Substitutions in a minibinder against an elongation factor EFG domain-containing protein

The target is an elongation factor EFG domain-containing protein from an Actinomycetes bacterium.

Target sequence: MAFKIAASMAFKKGVADASPIILEPIMELEISVPEEYMGDIIGDINSKRGKIISISAEKNNQLIKASVPQSETFNYAVDLKSMTQGRGIFRQKFSHYDELPHNLAEIIIEERKKQQDAE

Starting binder, the initial template: SRKERIRKLLRKFMKIAIKIQRKLDRRLRRAKRRGDIKEVRRVEKELAALSKKIVKGVKKLQKALKQ

This is the structural model for those sequences.
Amino acid sequence: MAFKIAASMAFKKGVADASPIILEPIMELEISVPEEYMGDIIGDINSKRGKIISISAEKNNQLIKASVPQSETFNYAVDLKSMTQGRGIFRQKFSHYDELPHNLAEIIIEERKKQQDAE
Amino acid sequence: SRKERIRKLLRKFMKIAIKIQRKLDRRLRRAKRRGDIKEVRRVEKELAALSKKIVKGVKKLQKALKQ
Repeated sequence: MAFKIAASMAFKKGVADASPIILEPIMELEISVPEEYMGDIIGDINSKRGKIISISAEKNNQLIKASVPQSETFNYAVDLKSMTQGRGIFRQKFSHYDELPHNLAEIIIEERKKQQDAE
Repeated sequence: SRKERIRKLLRKFMKIAIKIQRKLDRRLRRAKRRGDIKEVRRVEKELAALSKKIVKGVKKLQKALKQ
């Protein structure tokens, strides 16, 4: 998993506050599936810390646009085919970096402290 | 038909959910720009709750389609 760390300085009256911001790559997925699988796709995307951007009709299929952390897309081709009995197709492209949720950032920061301590 | 009415409900549910998600995303970005940590945590909790409601609502409507 490729994370990007950026330092952010926030100055308040009399206090300098420097804390690391962990960024993760976000992929844009465009998923085309028959309508009966739409619920399964929505549920799966949400379980992968993703967001549904839009849903639209496309001939006999539904086009679902979503943003998903890259770390959750590694096996998506296999997952999609399994969920849709081979009928789902998708394409993905890099979209942007996004700030990691605070709770997950804390976990990664703690893991790096443990690695540094263990040398 | 009954199935078509349920499909329309699912699409309407997702349309509303996406609108709420967009509003929460805007609040989150604004809170981060202001450095308002309490608001950031509050919005992150609301986004997590919305995600759970989406999964739950979609499961109920999909179950109804299969009956």

All structures and changes in binding are computational predictions, and none is a measurement.

Asp25→Asn is expected to reduce affinity sharply. Asp25, in the binder's first helix, forms a salt bridge with target Lys51, whereas Asn25 only grazes that lysine. Because the two side chains are nearly the same size, the negative charge is probably what matters.

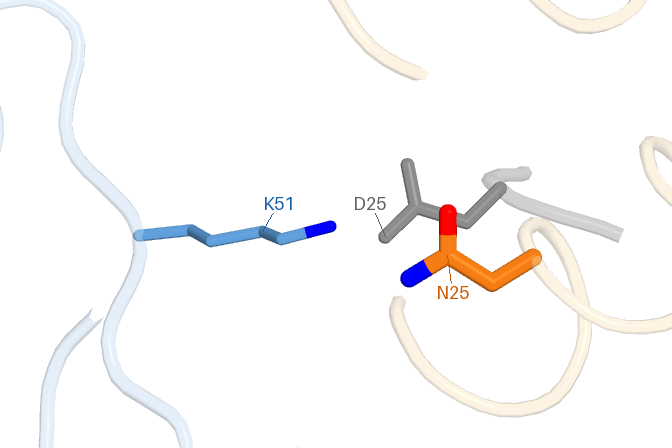
Asp25→Asn beside target Lys51, with the old side chain in gray, the new one in orange and the target in blue. Only one of the repeated predictions is pictured each time, with dashes for its possible hydrogen bonds; the description keeps to bonds found in a majority of the models.

Arg11→Glu + Lys32→Ala should leave affinity essentially unchanged. The first helix gives up its salt bridges from Arg11 to target Glu35 and from Lys32 to target Glu99, and Ala32 merely brushes target Pro101 and Leu104. The binder shifts, and its Arg29 pairs with target Asp98, which may compensate despite also lying near target Lys51.

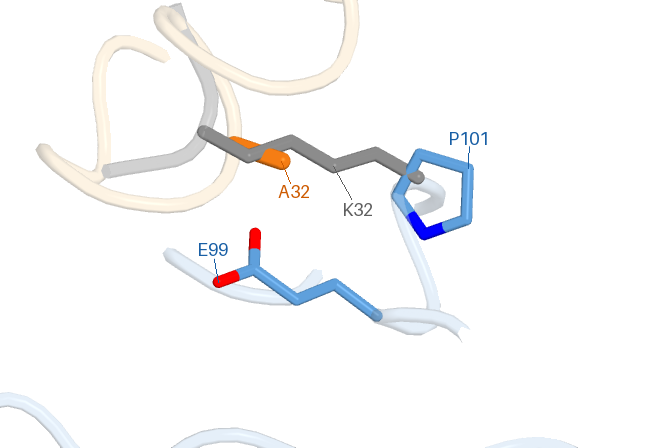
Lys32→Ala with target Glu99 and Pro101, the old binder superposed on the new pose.

Gly35→Pro + Ile54→Thr is expected to reduce affinity. Gly35, in the binder's loop, loses a faint contact with target Lys12, and position 54 in the second helix stays near target Ile42 but no longer reaches Asn46. Binder Gln62 also loses its hydrogen bond to the backbone of target Glu36. A stiffer loop or the smaller, more polar threonine could be responsible.

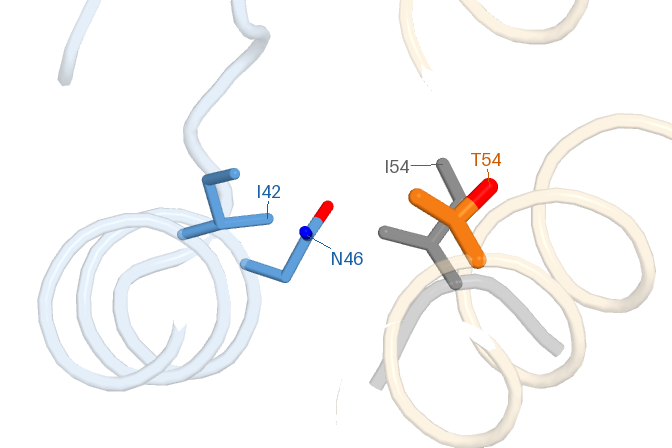
Ile54→Thr with target Ile42 and Asn46.

With Arg41→Ile, affinity is expected to rise. Arg41, in the second helix, hardly meets target His102, but isoleucine packs against it. Binder Glu44 now also rests on target Pro101 and hydrogen bonds to the His102 backbone. A compact hydrophobic side chain seems to fit the histidine ring better than a long charged one, letting this end of the helix settle. This mutant becomes the template.

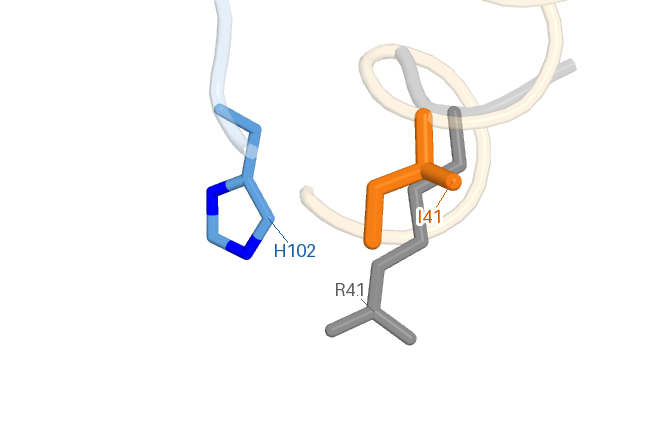
Arg41→Ile with target His102.

Gln62→Tyr is predicted to weaken binding greatly. Near the end of the second helix, Gln62 hydrogen bonds to the backbone of target Glu36 and Gly39. Tyrosine trades those bonds for packing on target Glu35, Met38 and Gly39, while binder Leu10 and Met14 lose contact with target Met38 and Ile52, respectively. The ring apparently cannot replace the amide and disturbs the neighboring hydrophobic contacts.

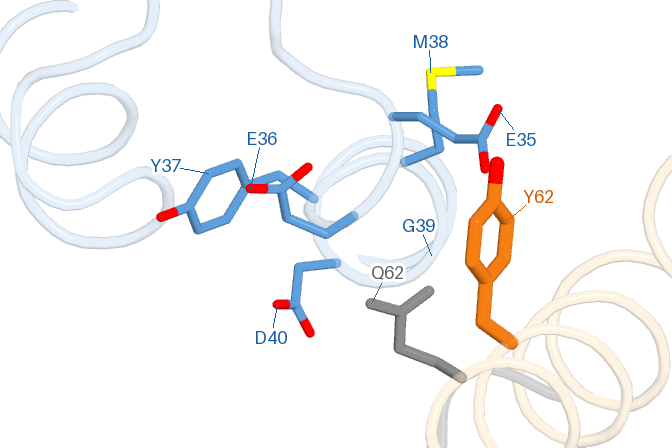
Gln62→Tyr with target Glu35 through Asp40.

Little change in affinity is expected from Ile18→Leu + Lys32→Arg + Ile37→Arg. Leu18, in the first helix, lies against target Ile52 as isoleucine does. Arg32 keeps the salt bridge to target Glu99 and adds bonds to Asp98 and the Glu99 backbone, while Arg37, early in the second helix, finds no lasting partner. Binder Met14 loses its packing on target Ile42 and Ile52, perhaps offsetting the gains.

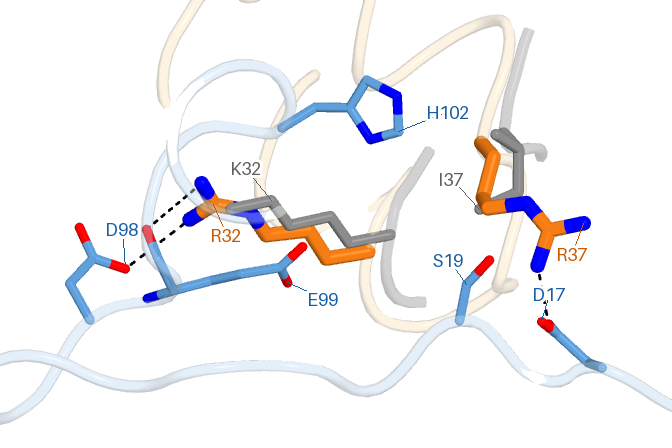
Lys32→Arg and Ile37→Arg with target Asp17, Ser19, Asp98, Glu99 and His102.

For Gln21→Leu + Glu44→Lys, a large drop in affinity is expected. In the template, Gln21 of the first helix lies along target Lys51 and hydrogen bonds to the backbone of Ile52, while Glu44 engages target Pro101 and His102. Leucine cannot form that hydrogen bond, and lysine reverses the charge at 44. The mutant has no reliably predicted placement, and either substitution could be the cause.

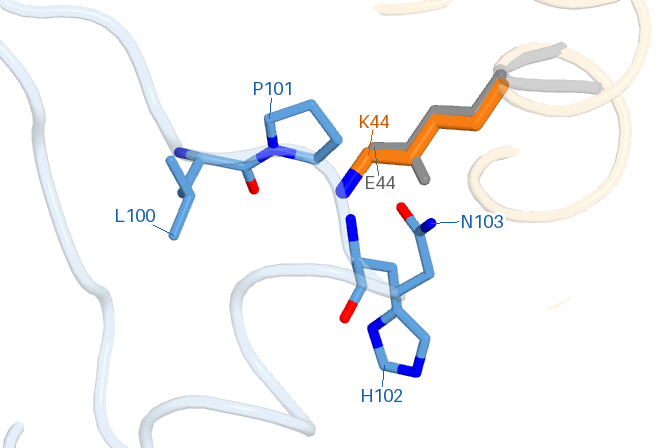
Glu44→Lys with target Leu100 through Asn103, the mutant superposed on the template's pose.

Arg11→Gln + Ile18→Trp + Gln21→Met is expected to lower affinity markedly. Its position on the target is uncertain, so any explanation rests on the template's contacts. Gln11 lacks the charge that pairs with target Glu35, Trp18 may be too bulky beside target Ile52, and Met21 has no amide to offer the Ile52 backbone.

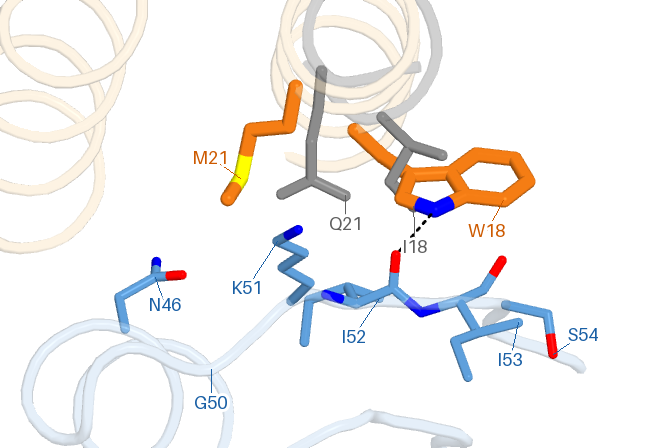
Ile18→Trp and Gln21→Met with target Asn46 and Gly50 through Ser54.

Gln21→Ala + Val55→Leu brings a steep fall in expected affinity, and no dependable binding geometry emerges. Alanine removes the hydrogen bond to target Ile52 and most of the side chain that covers Lys51. Leucine may also crowd target Asn46, on which Val55 of the second helix rests, although Gln21 replacement is the feature shared with the two preceding mutants.

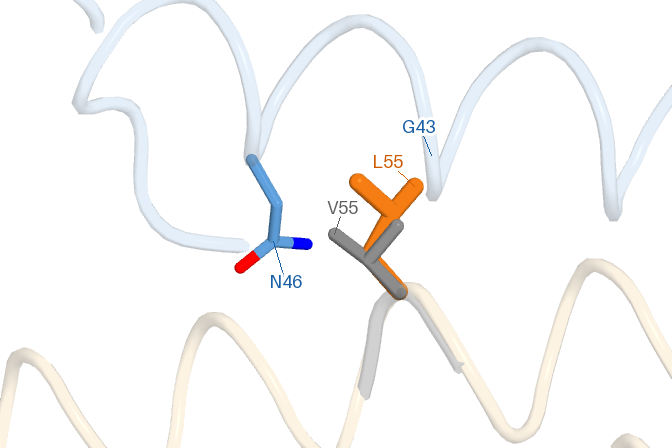
Val55→Leu with target Gly43 and Asn46, the mutant overlaid on the template's pose.

Gln21→Phe is expected to reduce affinity substantially. The ring only skims target Asn46, and both the packing on Lys51 and the bond to the Ile52 backbone disappear. A new hydrogen bond from binder Ser51 to the target Asn46 backbone does not make up for them. This single substitution isolates position 21 and suggests that the edge of the target strand needs a polar partner with glutamine's reach.

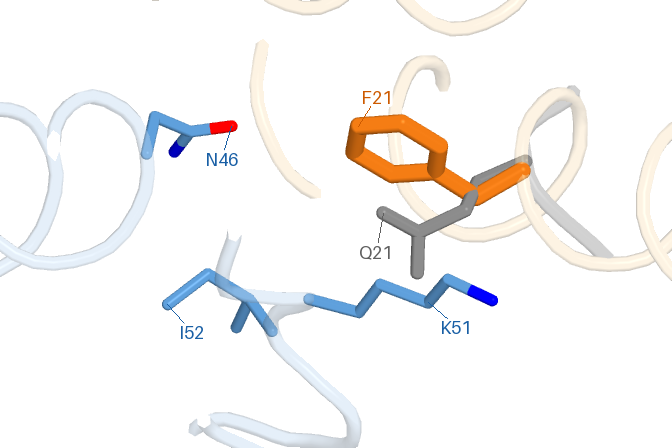
Gln21→Phe with target Asn46, Lys51 and Ile52.

Lys32→Arg alone is expected to be neutral for affinity. Arginine preserves the packing and salt bridge at target Glu99 and also bonds to Asp98 and the Glu99 backbone. The added contacts bring no clear benefit, possibly because water competes for these charged groups.

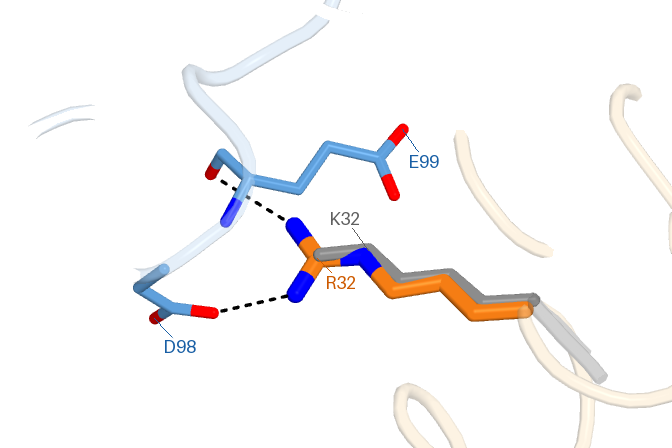
Lys32→Arg with target Asp98 and Glu99.

Ile18→Leu + Lys45→Arg + Val58→Ala leaves the expected affinity about where it was. Leu18 maintains the contact with target Ile52, and neither residue at 45 holds on to the target. In the second helix, Ala58 still meets target Ile42 but loses Gly39. Binder Val55 gains packing on target Ile42 and Gly43, which may balance this and the loss of binder Arg22's bond to the target Ile53 backbone.

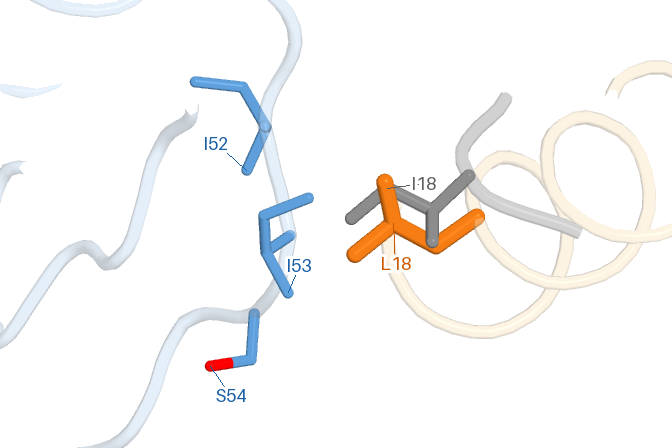
Ile18→Leu with target Ile52, Ile53 and Ser54.

Affinity is expected to fall steeply with Arg7→Ala + Ile18→Glu + Arg22→Met. Ala7, early in the first helix, still touches target Glu35. Glu18, however, gives up the hydrophobic contact with target Ile52, and Met22 cannot make arginine's hydrogen bond to the Ile53 backbone. Binder Gln21 loses its own backbone bond too. A weakened hold along this target strand is a likely explanation, though no substitution can be singled out.

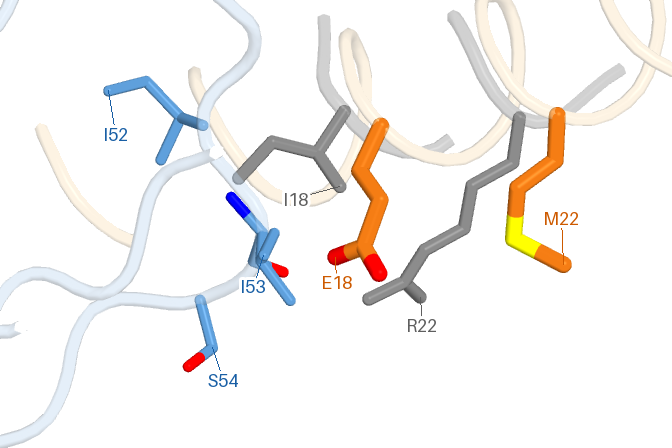
Ile18→Glu and Arg22→Met with target Ile52, Ile53 and Ser54.

Arg29→Ala + Ile37→Arg is expected to enhance affinity. Position 29, in the first helix, has no persistent target contact before or after. Arg37 replaces a glancing contact at target His102 with a salt bridge to Glu99, though binder Glu44 now lies near that same negative charge. Arg37 found no partner in the earlier mutant that retained Arg29, so its value may depend on its surroundings. Both substitutions enter the template.

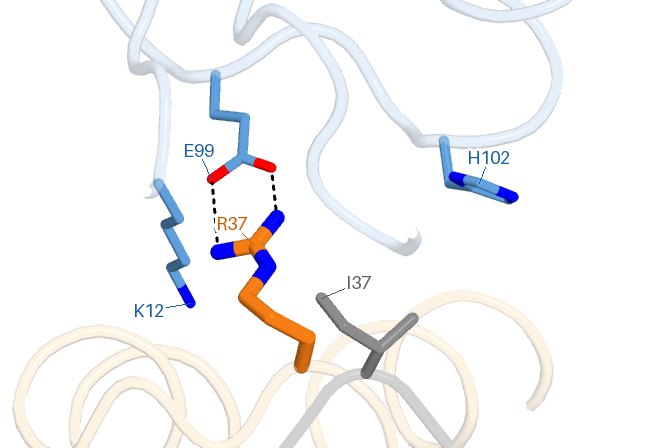
Ile37→Arg with target Lys12, Glu99 and His102.

Gln21→Tyr + Lys32→Asp is expected to cost a great deal of affinity, and the complex cannot be modelled with confidence. Tyrosine removes the amide that bonds to the target Ile52 backbone. Aspartate puts a negative charge where Lys32 now pairs with target Asp98 and lies against Glu99. Repulsion is plausible, but the phenylalanine mutant suggests that a ring at 21 could suffice to explain the loss.

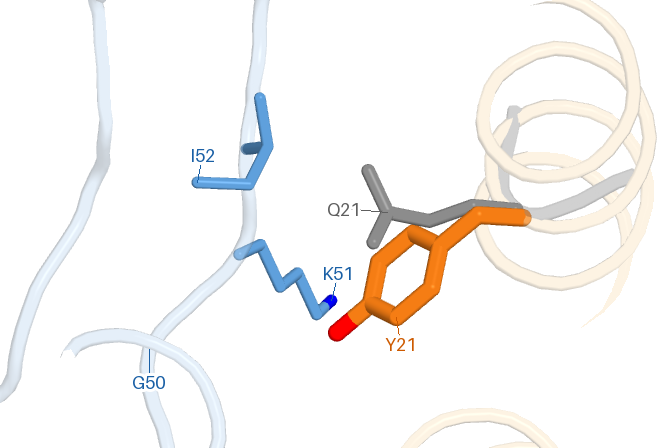
Gln21→Tyr with target Gly50, Lys51 and Ile52, the mutant superposed on the template's pose.

A pronounced reduction in affinity is expected for Lys32→His + Ile54→Arg + Val58→Tyr. His32 hydrogen bonds to target Glu99 but forfeits the salt bridge to Asp98. Arg54 bonds to target Asn46 and reaches Ile52, and Tyr58 extends to target Met38. Meanwhile binder Leu10 leaves Met38, and binder Arg37 parts from Glu99. The larger side chains on the second helix may be displacing established contacts.

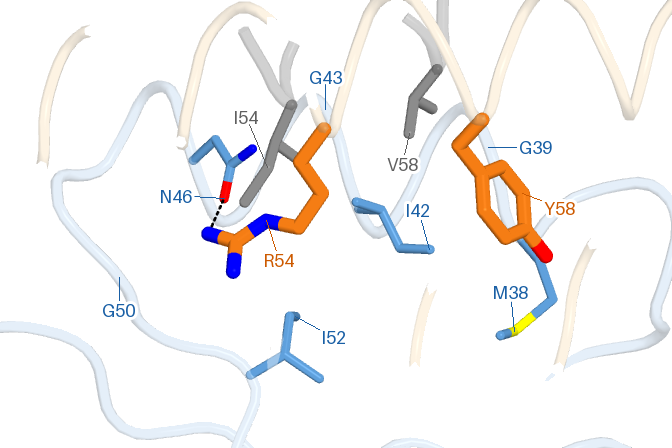
Val58→Tyr and Ile54→Arg with target Met38, Gly39, Ile42, Gly43, Asn46, Gly50 and Ile52.

Ile18→Leu + Ser51→Gly is expected to have little effect on affinity. Leu18 packs on target Ile52, which Ile18 only brushes in this template, while Gly51 in the second helix loses serine's hydrogen bond to target Asn46. Binder Val55 gains packing on target Ile42 and Gly43 as binder Met14 loses some of its own. The serine bond appears dispensable in this setting.

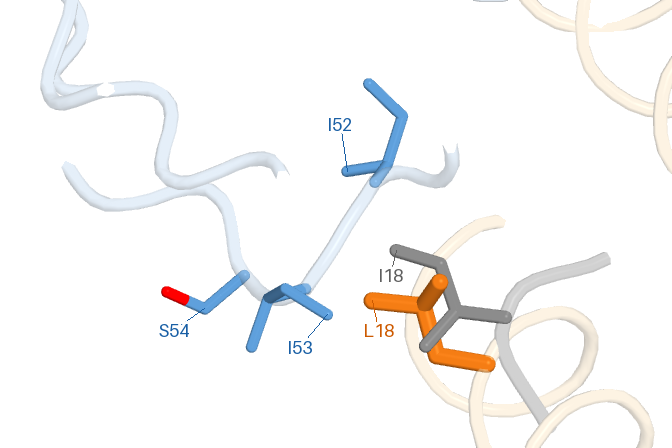
Ile18→Leu beside target Ile52, Ile53 and Ser54.

Arg7→Phe + Lys32→Arg + Val58→Thr is expected to enhance affinity, and the mutant becomes the template. Phe7 lies across target Glu35 and Glu36, where arginine packs only on Glu35. Arg32 forms salt bridges with both target Asp98 and Glu99, and Thr58, similar in shape to valine, keeps the contacts with target Gly39 and Ile42. Lys32→Arg was neutral in an earlier template, which hints at a role for the other two substitutions, but neither is tested alone.

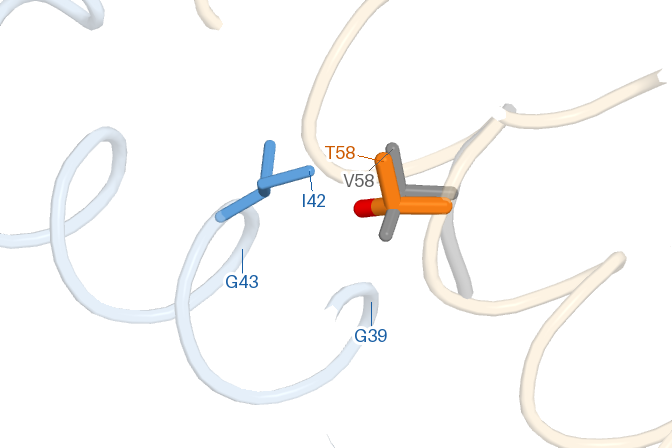
Val58→Thr with target Gly39, Ile42 and Gly43.

The best design carries Arg7→Phe + Arg29→Ala + Lys32→Arg + Ile37→Arg + Arg41→Ile + Val58→Thr. Its interface is modelled with confidence, and its expected affinity is far higher than that of the starting binder.

Final sequence: SRKERIFKLLRKFMKIAIKIQRKLDRRLARARRRGDRKEVIRVEKELAALSKKIVKGTKKLQKALKQ

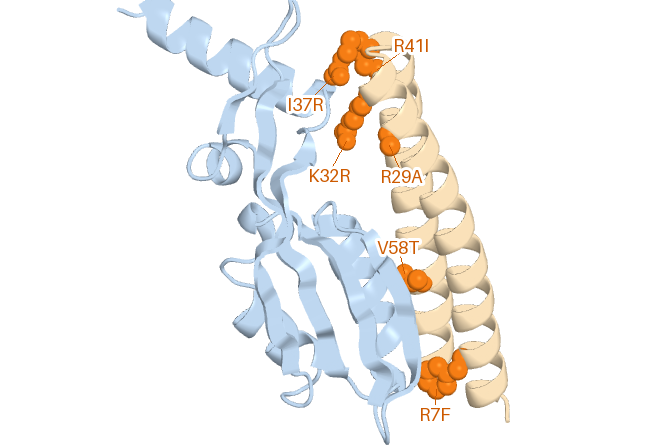
The final complex, with the target in pale blue, the binder in pale orange and the side chains that differ from the start as orange spheres.

Against this target, the predictions most clearly favor keeping three polar binder residues: Asp25 for its charge beside target Lys51, Gln21 for the backbone of target Ile52, and Gln62 for the backbone around target Glu36 and Gly39. Binder Leu10 and Met14 provide hydrophobic cover for target Met38, Ile42, Ile52 and Ile55, although their own replacement is untested. Isoleucine or leucine suits binder position 18, and small side chains at 58 fit against target Gly39 and Ile42.

At the target's Asp98 to His102 segment, the predictions favor a hydrophobic residue at binder position 41, with Glu44 alongside. Arginines at 32 and 37 complement the target's acidic residues, and Phe7 covers target Glu35 and Glu36 at the other end, but these three improve predicted binding only as parts of combinations. The changes to avoid are neutralizing Asp25, replacing Gln21 and placing an aromatic ring at 62, with less direct evidence against a charge or great bulk at 18 and large side chains at 54 and 58.